The target is an FPG and IleRS zinc finger-containing protein from Actinomycetes, and the sequence used here may be a single domain of it. The site is a stretch of helices and adjoining loops, with a mix of charged, polar and nonpolar side chains.

Target sequence: MTDRAEVSAIANAGPDALSIGVEEFTAALAGSTARIKTVLGDQNLIAGIGNAYSDEILHTAQLSPFAPANRVDAPALLETIREVLGQAREALFDLPPAKVKAAKKRTFCVHGRAGQTCPVCGSTIAEVSYADKSLQYCPGCQTGGKKLSDRRMDRLLK

The starting design, a 91-residue minibinder: SIEEYMRLQVLIMNMAGIYIRLKRGVGGLSGDLRREAEELLARLEERMRILKRMRRTGSVERFIRRFNRKGFEALFQELLDSPAVKAVFRQ

Predicted starting complex, target first:
Amino acid sequence: MTDRAEVSAIANAGPDALSIGVEEFTAALAGSTARIKTVLGDQNLIAGIGNAYSDEILHTAQLSPFAPANRVDAPALLETIREVLGQAREALFDLPPAKVKAAKKRTFCVHGRAGQTCPVCGSTIAEVSYADKSLQYCPGCQTGGKKLSDRRMDRLLK
Amino acid sequence: SIEEYMRLQVLIMNMAGIYIRLKRGVGGLSGDLRREAEELLARLEERMRILKRMRRTGSVERFIRRFNRKGFEALFQELLDSPAVKAVFRQ
């Protein structure tokens, strides 16, 4: 175990996405070849990004959910993370509690909207299913028109 | 309505994502593409400042009433069609 990896694991029982520094975030991404969607959901690396908002963040950044984390422009992605999460918090702040869940869902561009139209480019929103989760993305905005699959998980979940 | 407010927030979030990418990539452009990108960045920054102030003063209804939807939709379409934005996203 390297001293850096050991220190990061101990010190980072999940630094919050709204407060993590750009240098720490850049190092976390640079140290991983995993898909960026997976890294954004790893609460041991970054806390505070749920499954729905990781879809929305990647759509807003126009990044493939399958892009290797170490190839992503980390400062730009962190700015997008902060903007998406910050705007969501601001948008929901004044709503009656009974309306929050429905209103949140209606602001999603891609999450939960497989088969529907992307509001940015008009492409049909696609889905990759795995285990107990799914991800939704816009092929037009995020993958150059290419549909993504995890063939192992697609077969198991069918 | 709350629904209209949230649709406007989606538009704003998508424009912010384009802004972040354009701002980070403008240094890699030259000539007319760079000048176009810098002009778009200035317009986007002004719009973001105005929106931040509007949110601070606001109820949902006041925000909807004051939000320049046609102006924002036109700027969003201009960003989608921009050669400078396309050049940055190809980087």

All structures and outcomes here come from a structural model, so they are plausible predictions that no experiment has checked. Each variant is built on the running best and compared with it. At the outset that is the starting design, which the model cannot place on the target with any certainty.

What does p.Gln9Met do in the binder's first helix?

Prediction: The variant scores below the starting design. Methionine replaces a hydrogen-bonding amide with a flexible, nonpolar chain. Neither design has a reliable placement, so we cannot point to a lost contact.

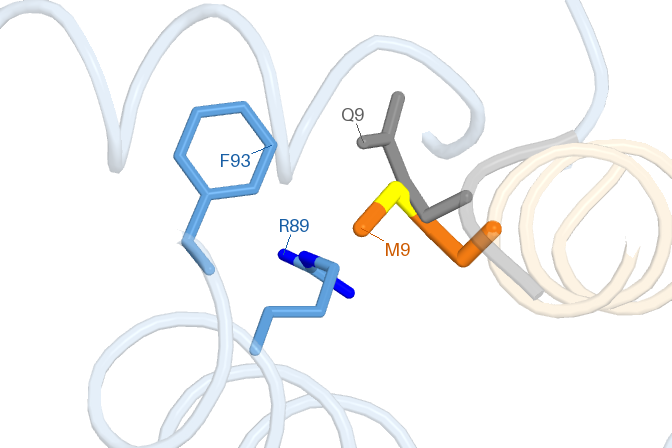
Close-up of p.Gln9Met near target Arg89 and Phe93, with the old side chain in gray, the new one in orange and target residues in blue. Throughout, dashed lines are the polar contacts of just the one model drawn; only those that persist from model to model count as bonds in the text.

How about three mutations in that helix, p.Glu3Lys + p.Met13Phe + p.Ile18Met?

Prediction: The modelled interaction gets weaker. The set reverses a charge, adds an aromatic ring and swaps a branched side chain for an unbranched one. The placement stays uncertain, and no one mutation can be blamed.

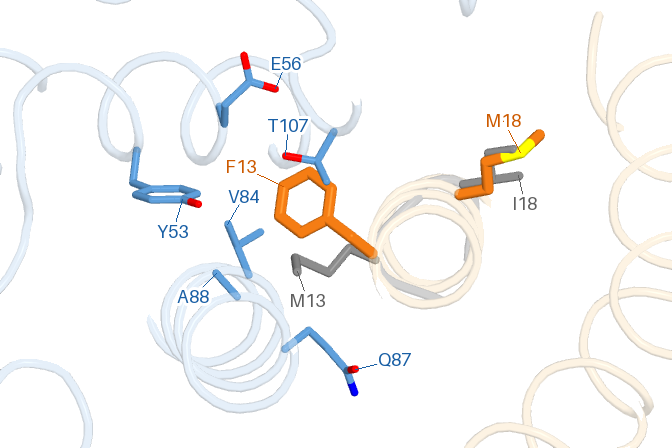
Close-up of p.Met13Phe + p.Ile18Met, with target Tyr53, Glu56, Val84, Gln87, Ala88 and Thr107.

What happens with p.Ile18Ser, also in the first helix?

Prediction: This scores below the running best. Serine is smaller and more polar than isoleucine and generally less suited to a helix, but there are no dependable contacts to explain the result.

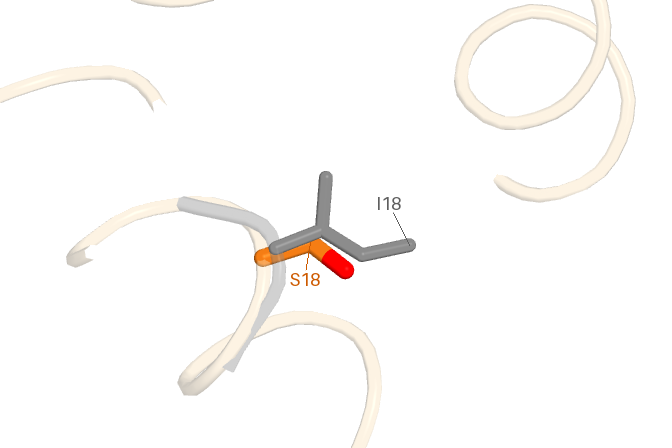
Close-up of p.Ile18Ser, with no target residue near enough to draw.

And p.Ile2Asn, near the binder's N-terminus?

Prediction: The modelled interaction weakens. A hydrophobic side chain gives way to a polar amide, and the model remains unsure where the binder belongs. Any cost in packing is conjecture.

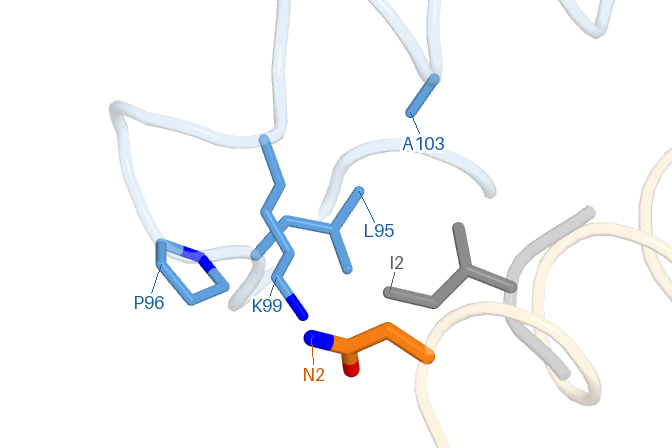
Close-up of p.Ile2Asn, with target Leu95, Pro96, Lys99 and Ala103.

What of p.Met13Phe + p.Leu80Glu + p.Phe89Met, in the binder's first, fourth and fifth helices?

Prediction: The combination scores below the running best, again without a settled position on the target. Both variants containing Phe13 have lost ground, but each carries other mutations, so its own effect is unknown.

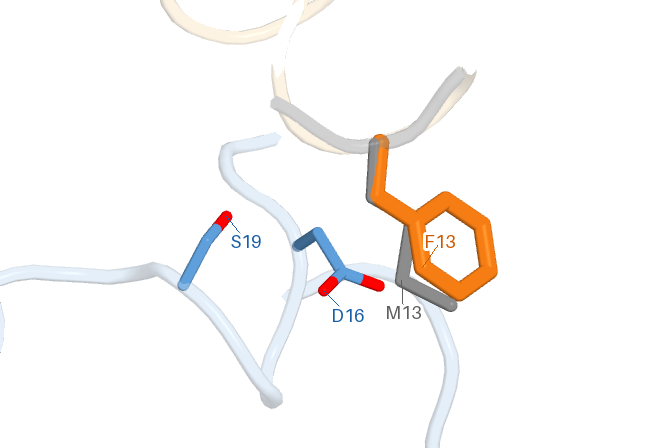
Close-up of p.Met13Phe, with target Asp16 and Ser19.

What if p.Glu3Gln removes a negative charge from the first helix?

Prediction: The modelled interaction is weaker. Glutamine keeps roughly the shape of glutamate, which hints that the charge is useful. With neither design reliably docked, this comparison cannot identify a partner for it.

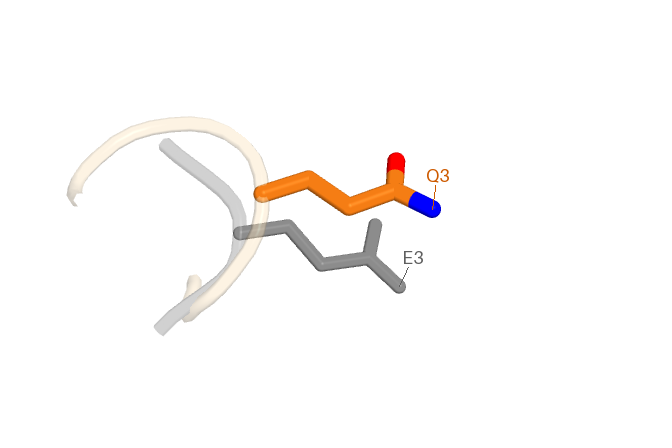
Close-up of p.Glu3Gln, with no target residue within drawing range.

How does p.Tyr5Lys fare in the same helix?

Prediction: It scores below the starting design, which remains the running best. A broad aromatic ring and its hydroxyl become a slender, positively charged chain. The docking is too uncertain to say which difference matters.

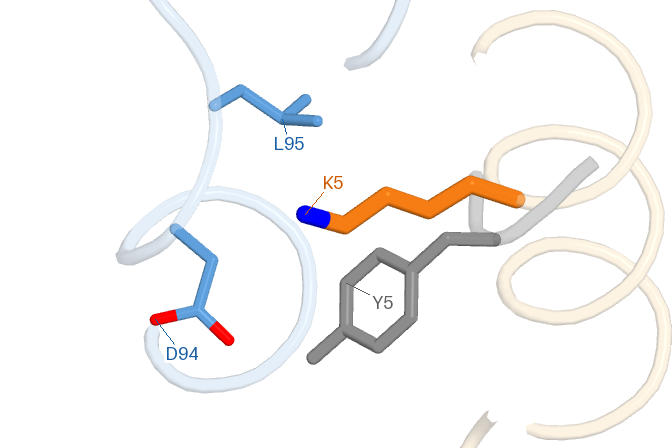
Close-up of p.Tyr5Lys, with target Asp94 and Leu95.

What does p.Phe76Lys do in the binder's fourth helix?

Prediction: The modelled interaction gets stronger, and this variant becomes the running best. The binder now has a placement from which contacts can be read, yet Lys76 makes no lasting contact with the target. The benefit may be indirect, perhaps through how the binder's helices sit together; the contacts do not explain it.

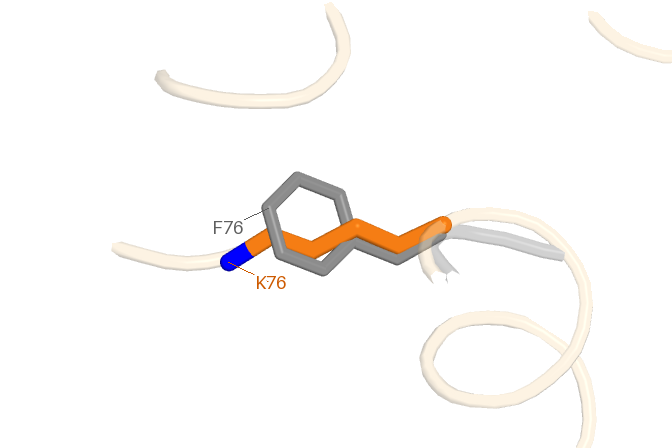
Close-up of p.Phe76Lys, with no target residue close enough to appear.

With Lys76 in place, what follows from p.Arg62Glu in the third helix?

Prediction: The variant scores below the running best. Binder Arg62 has no persistent partner on the target, but with glutamate there the placement becomes uncertain again. Reversing the charge may disturb the binder's own electrostatics, although no interface contact accounts for the loss.

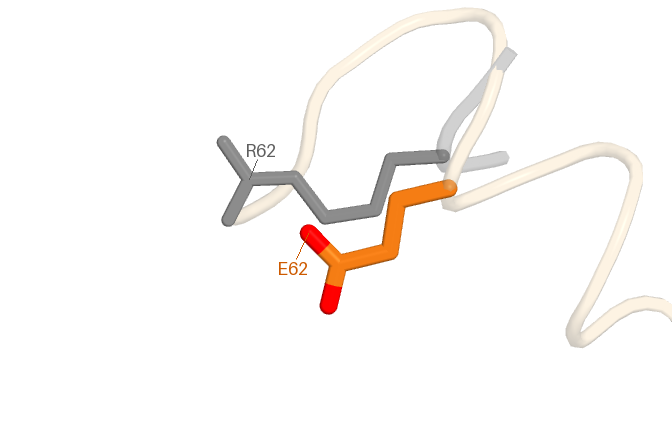
Close-up of p.Arg62Glu, with no target residue near enough to show.

What does p.Glu3Lys do as a single mutation?

Prediction: The modelled interaction gets much weaker. In the running best, binder Glu3 forms a salt bridge with target Arg106; with Lys3, the model no longer finds a trustworthy placement. Lysine would put a positive charge beside another, so lost attraction and added repulsion are a likely explanation. The earlier result with neutral glutamine also fits a preference for an acid here.

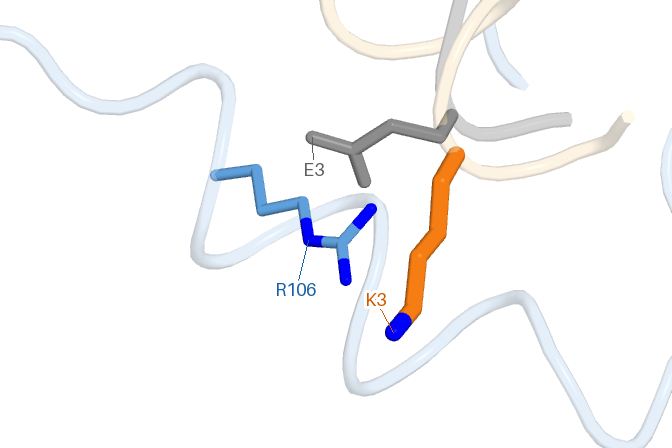
Close-up of p.Glu3Lys, with target Arg106.

What about p.Ala16Leu, midway along the first helix?

Prediction: This scores far above the running best and takes its place. Binder Ala16 rests against target Glu83, whereas Leu16 reaches both Glu83 and Gln87. Those residues have polar tips, but their carbon stems offer a surface that leucine can plausibly cover better than alanine.

Other contacts appear too. Binder Gln9 hydrogen-bonds to target Gln87, binder Ile12 leans on that same residue, and binder Arg56 forms a salt bridge with target Glu90. One larger side chain seems to help seat the surrounding interface.

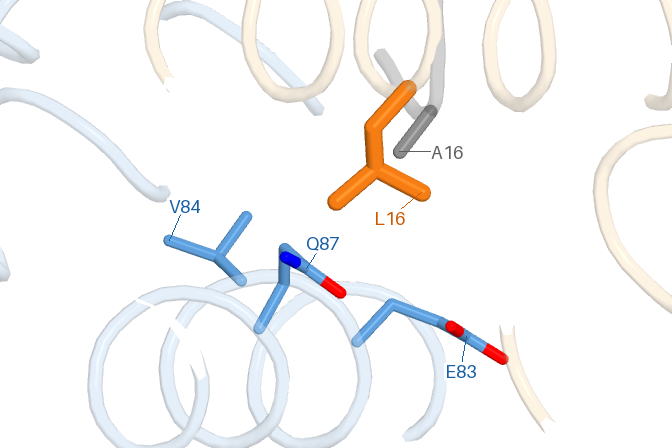
Close-up of p.Ala16Leu, with target Glu83, Val84 and Gln87.

At the same position, how does p.Leu16His compare?

Prediction: The modelled interaction weakens, so Leu16 stays. His16 lies against target Thr60 instead of Glu83 and Gln87, and the binder shifts. Binder Ile2 trades target Pro96 and Lys99 for Leu95, and binder Tyr5 loses its hydrogen bond to the backbone of target Ala91. New contacts from binder Met13 to target Val84 and binder Asn14 to target Pro119 evidently do not compensate. Taken with alanine, this suggests that position 16 needs both reach and a nonpolar, aliphatic shape.

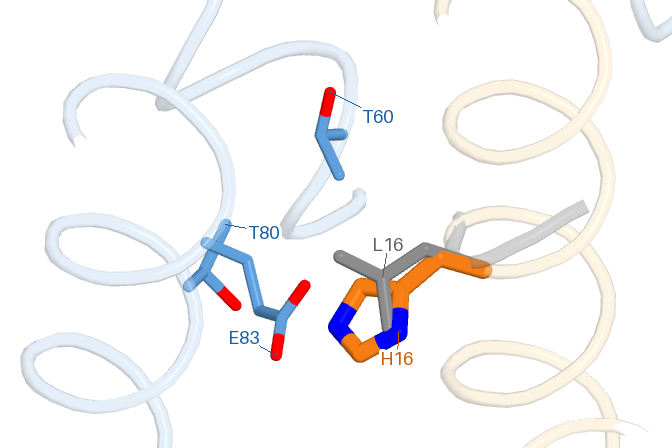
Close-up of p.Leu16His, with target Thr60, Thr80 and Glu83.

What comes of p.Gln9Asp + p.Ala42Glu + p.Phe72Gln, in the first, second and fourth helices?

Prediction: The variant scores far below the running best, and its docking becomes unreliable. Of the original residues, only binder Gln9 steadily touches the target, hydrogen-bonding to Gln87 and lying against Ala91. Aspartate is shorter, charged and lacks the amide donor, which makes it a suspect. But losing Phe72 could also unsettle the binder's fold, and the effects cannot be separated.

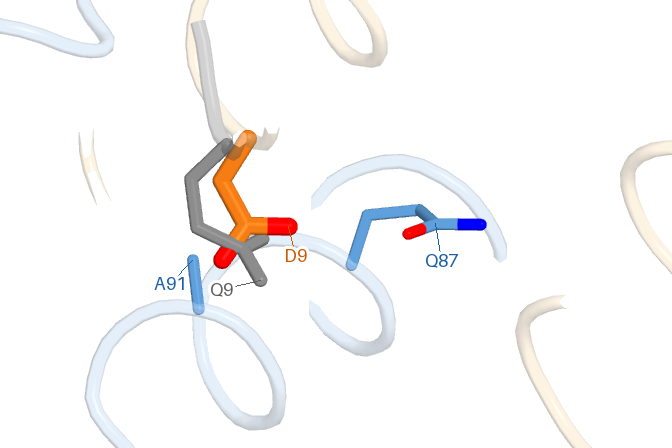
Close-up of p.Gln9Asp, with target Gln87 and Ala91.

And p.Gly17Ile + p.Ala42Glu + p.Phe89Gln, in the first, second and fifth helices?

Prediction: The modelled interaction strengthens, and all three mutations enter the running best. Binder Gly17 only grazes target Thr60, while Ile17 nestles against Thr60 and Val120, plausibly filling space that glycine leaves empty. Binder Phe89 lies on target Val120; Gln89 instead meets target Gln62, with a backbone hydrogen bond. Position 42 has no regular target contact before or after.

Binder Arg21 also leaves target Val120, gaining a hydrogen bond to the Thr60 backbone and contact with Cys141. Binder Met13 loses touch with target Thr107, as does binder Ile20 with target Thr80. The gain belongs to the set, since no variant isolates any member.

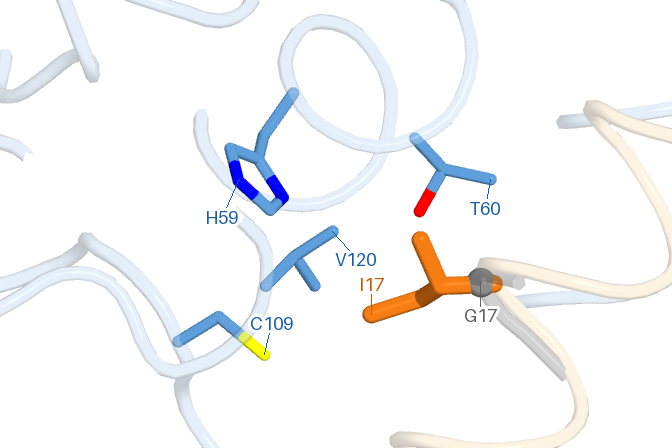
Close-up of p.Gly17Ile, with target His59, Thr60, Cys109 and Val120.

What does p.Val10Arg do in the first helix?

Prediction: The modelled interaction becomes much weaker. Binder Val10 sits against target Arg106, but Arg10 ends up beside target Ala76, with the binder docked differently. A long, positive side chain probably crowds and repels Arg106 where a compact, neutral one fits.

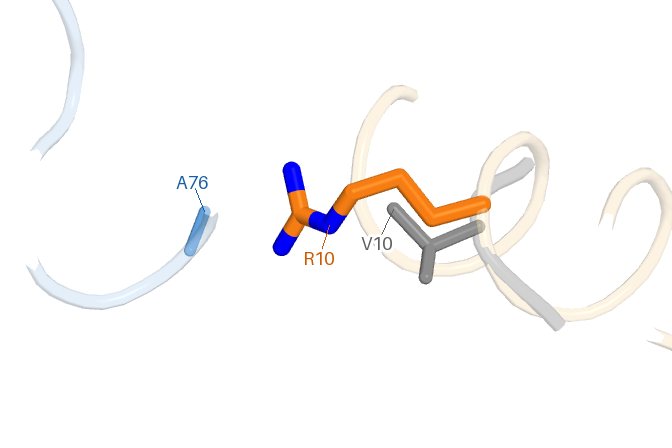
Close-up of p.Val10Arg, with target Ala76.

The overall best design therefore carries p.Ala16Leu + p.Gly17Ile + p.Ala42Glu + p.Phe76Lys + p.Phe89Gln. It scores far above the start, and the model is confident of its interface.

Final sequence: SIEEYMRLQVLIMNMLIIYIRLKRGVGGLSGDLRREAEELLERLEERMRILKRMRRTGSVERFIRRFNRKGFEALKQELLDSPAVKAVQRQ

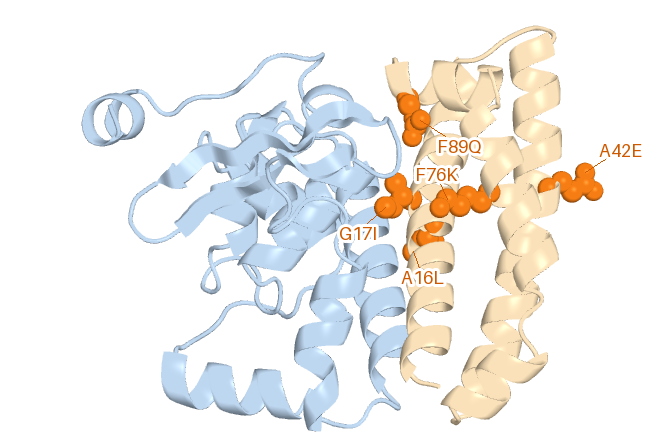
The whole final complex, with the target in pale blue, the binder in pale orange and side chains that differ from the start as orange spheres.

So what does this target want? The predictions favor a binder whose first helix carries most of the interface. Near its N-terminus, Ile2 covers target Leu95, Pro96 and Lys99, and Tyr5 lies on target Ala91 and Leu95 while hydrogen-bonding to the Ala91 backbone. Target Arg106 is best met by an acid at binder position 3, with nonpolar Met6 and compact Val10 alongside.

In the middle, the favored arrangement surrounds target Gln87 with a hydrogen-bonding amide at binder position 9 and hydrophobic side chains at 12, 13 and 16, with leucine the best tried at 16. Binder Ile17 and Ile20 cover target Thr60, though Ile17 is tested only in combination.

Polar contacts complete the modelled interface. Binder Arg21 and Arg24 hydrogen-bond to the target backbone from His59 to Ala61, while binder Lys23 and Arg55 pair with target Glu79 and Glu90, respectively. Binder Ser59 and Gln89 make backbone hydrogen bonds with target Asp94 and Gln62. Away from the interface, the predictions prefer lysine to phenylalanine at binder position 76 and arginine to glutamate at 62. They argue against alanine or histidine at 16 and, above all, against positive charge at 3 or 10, next to target Arg106.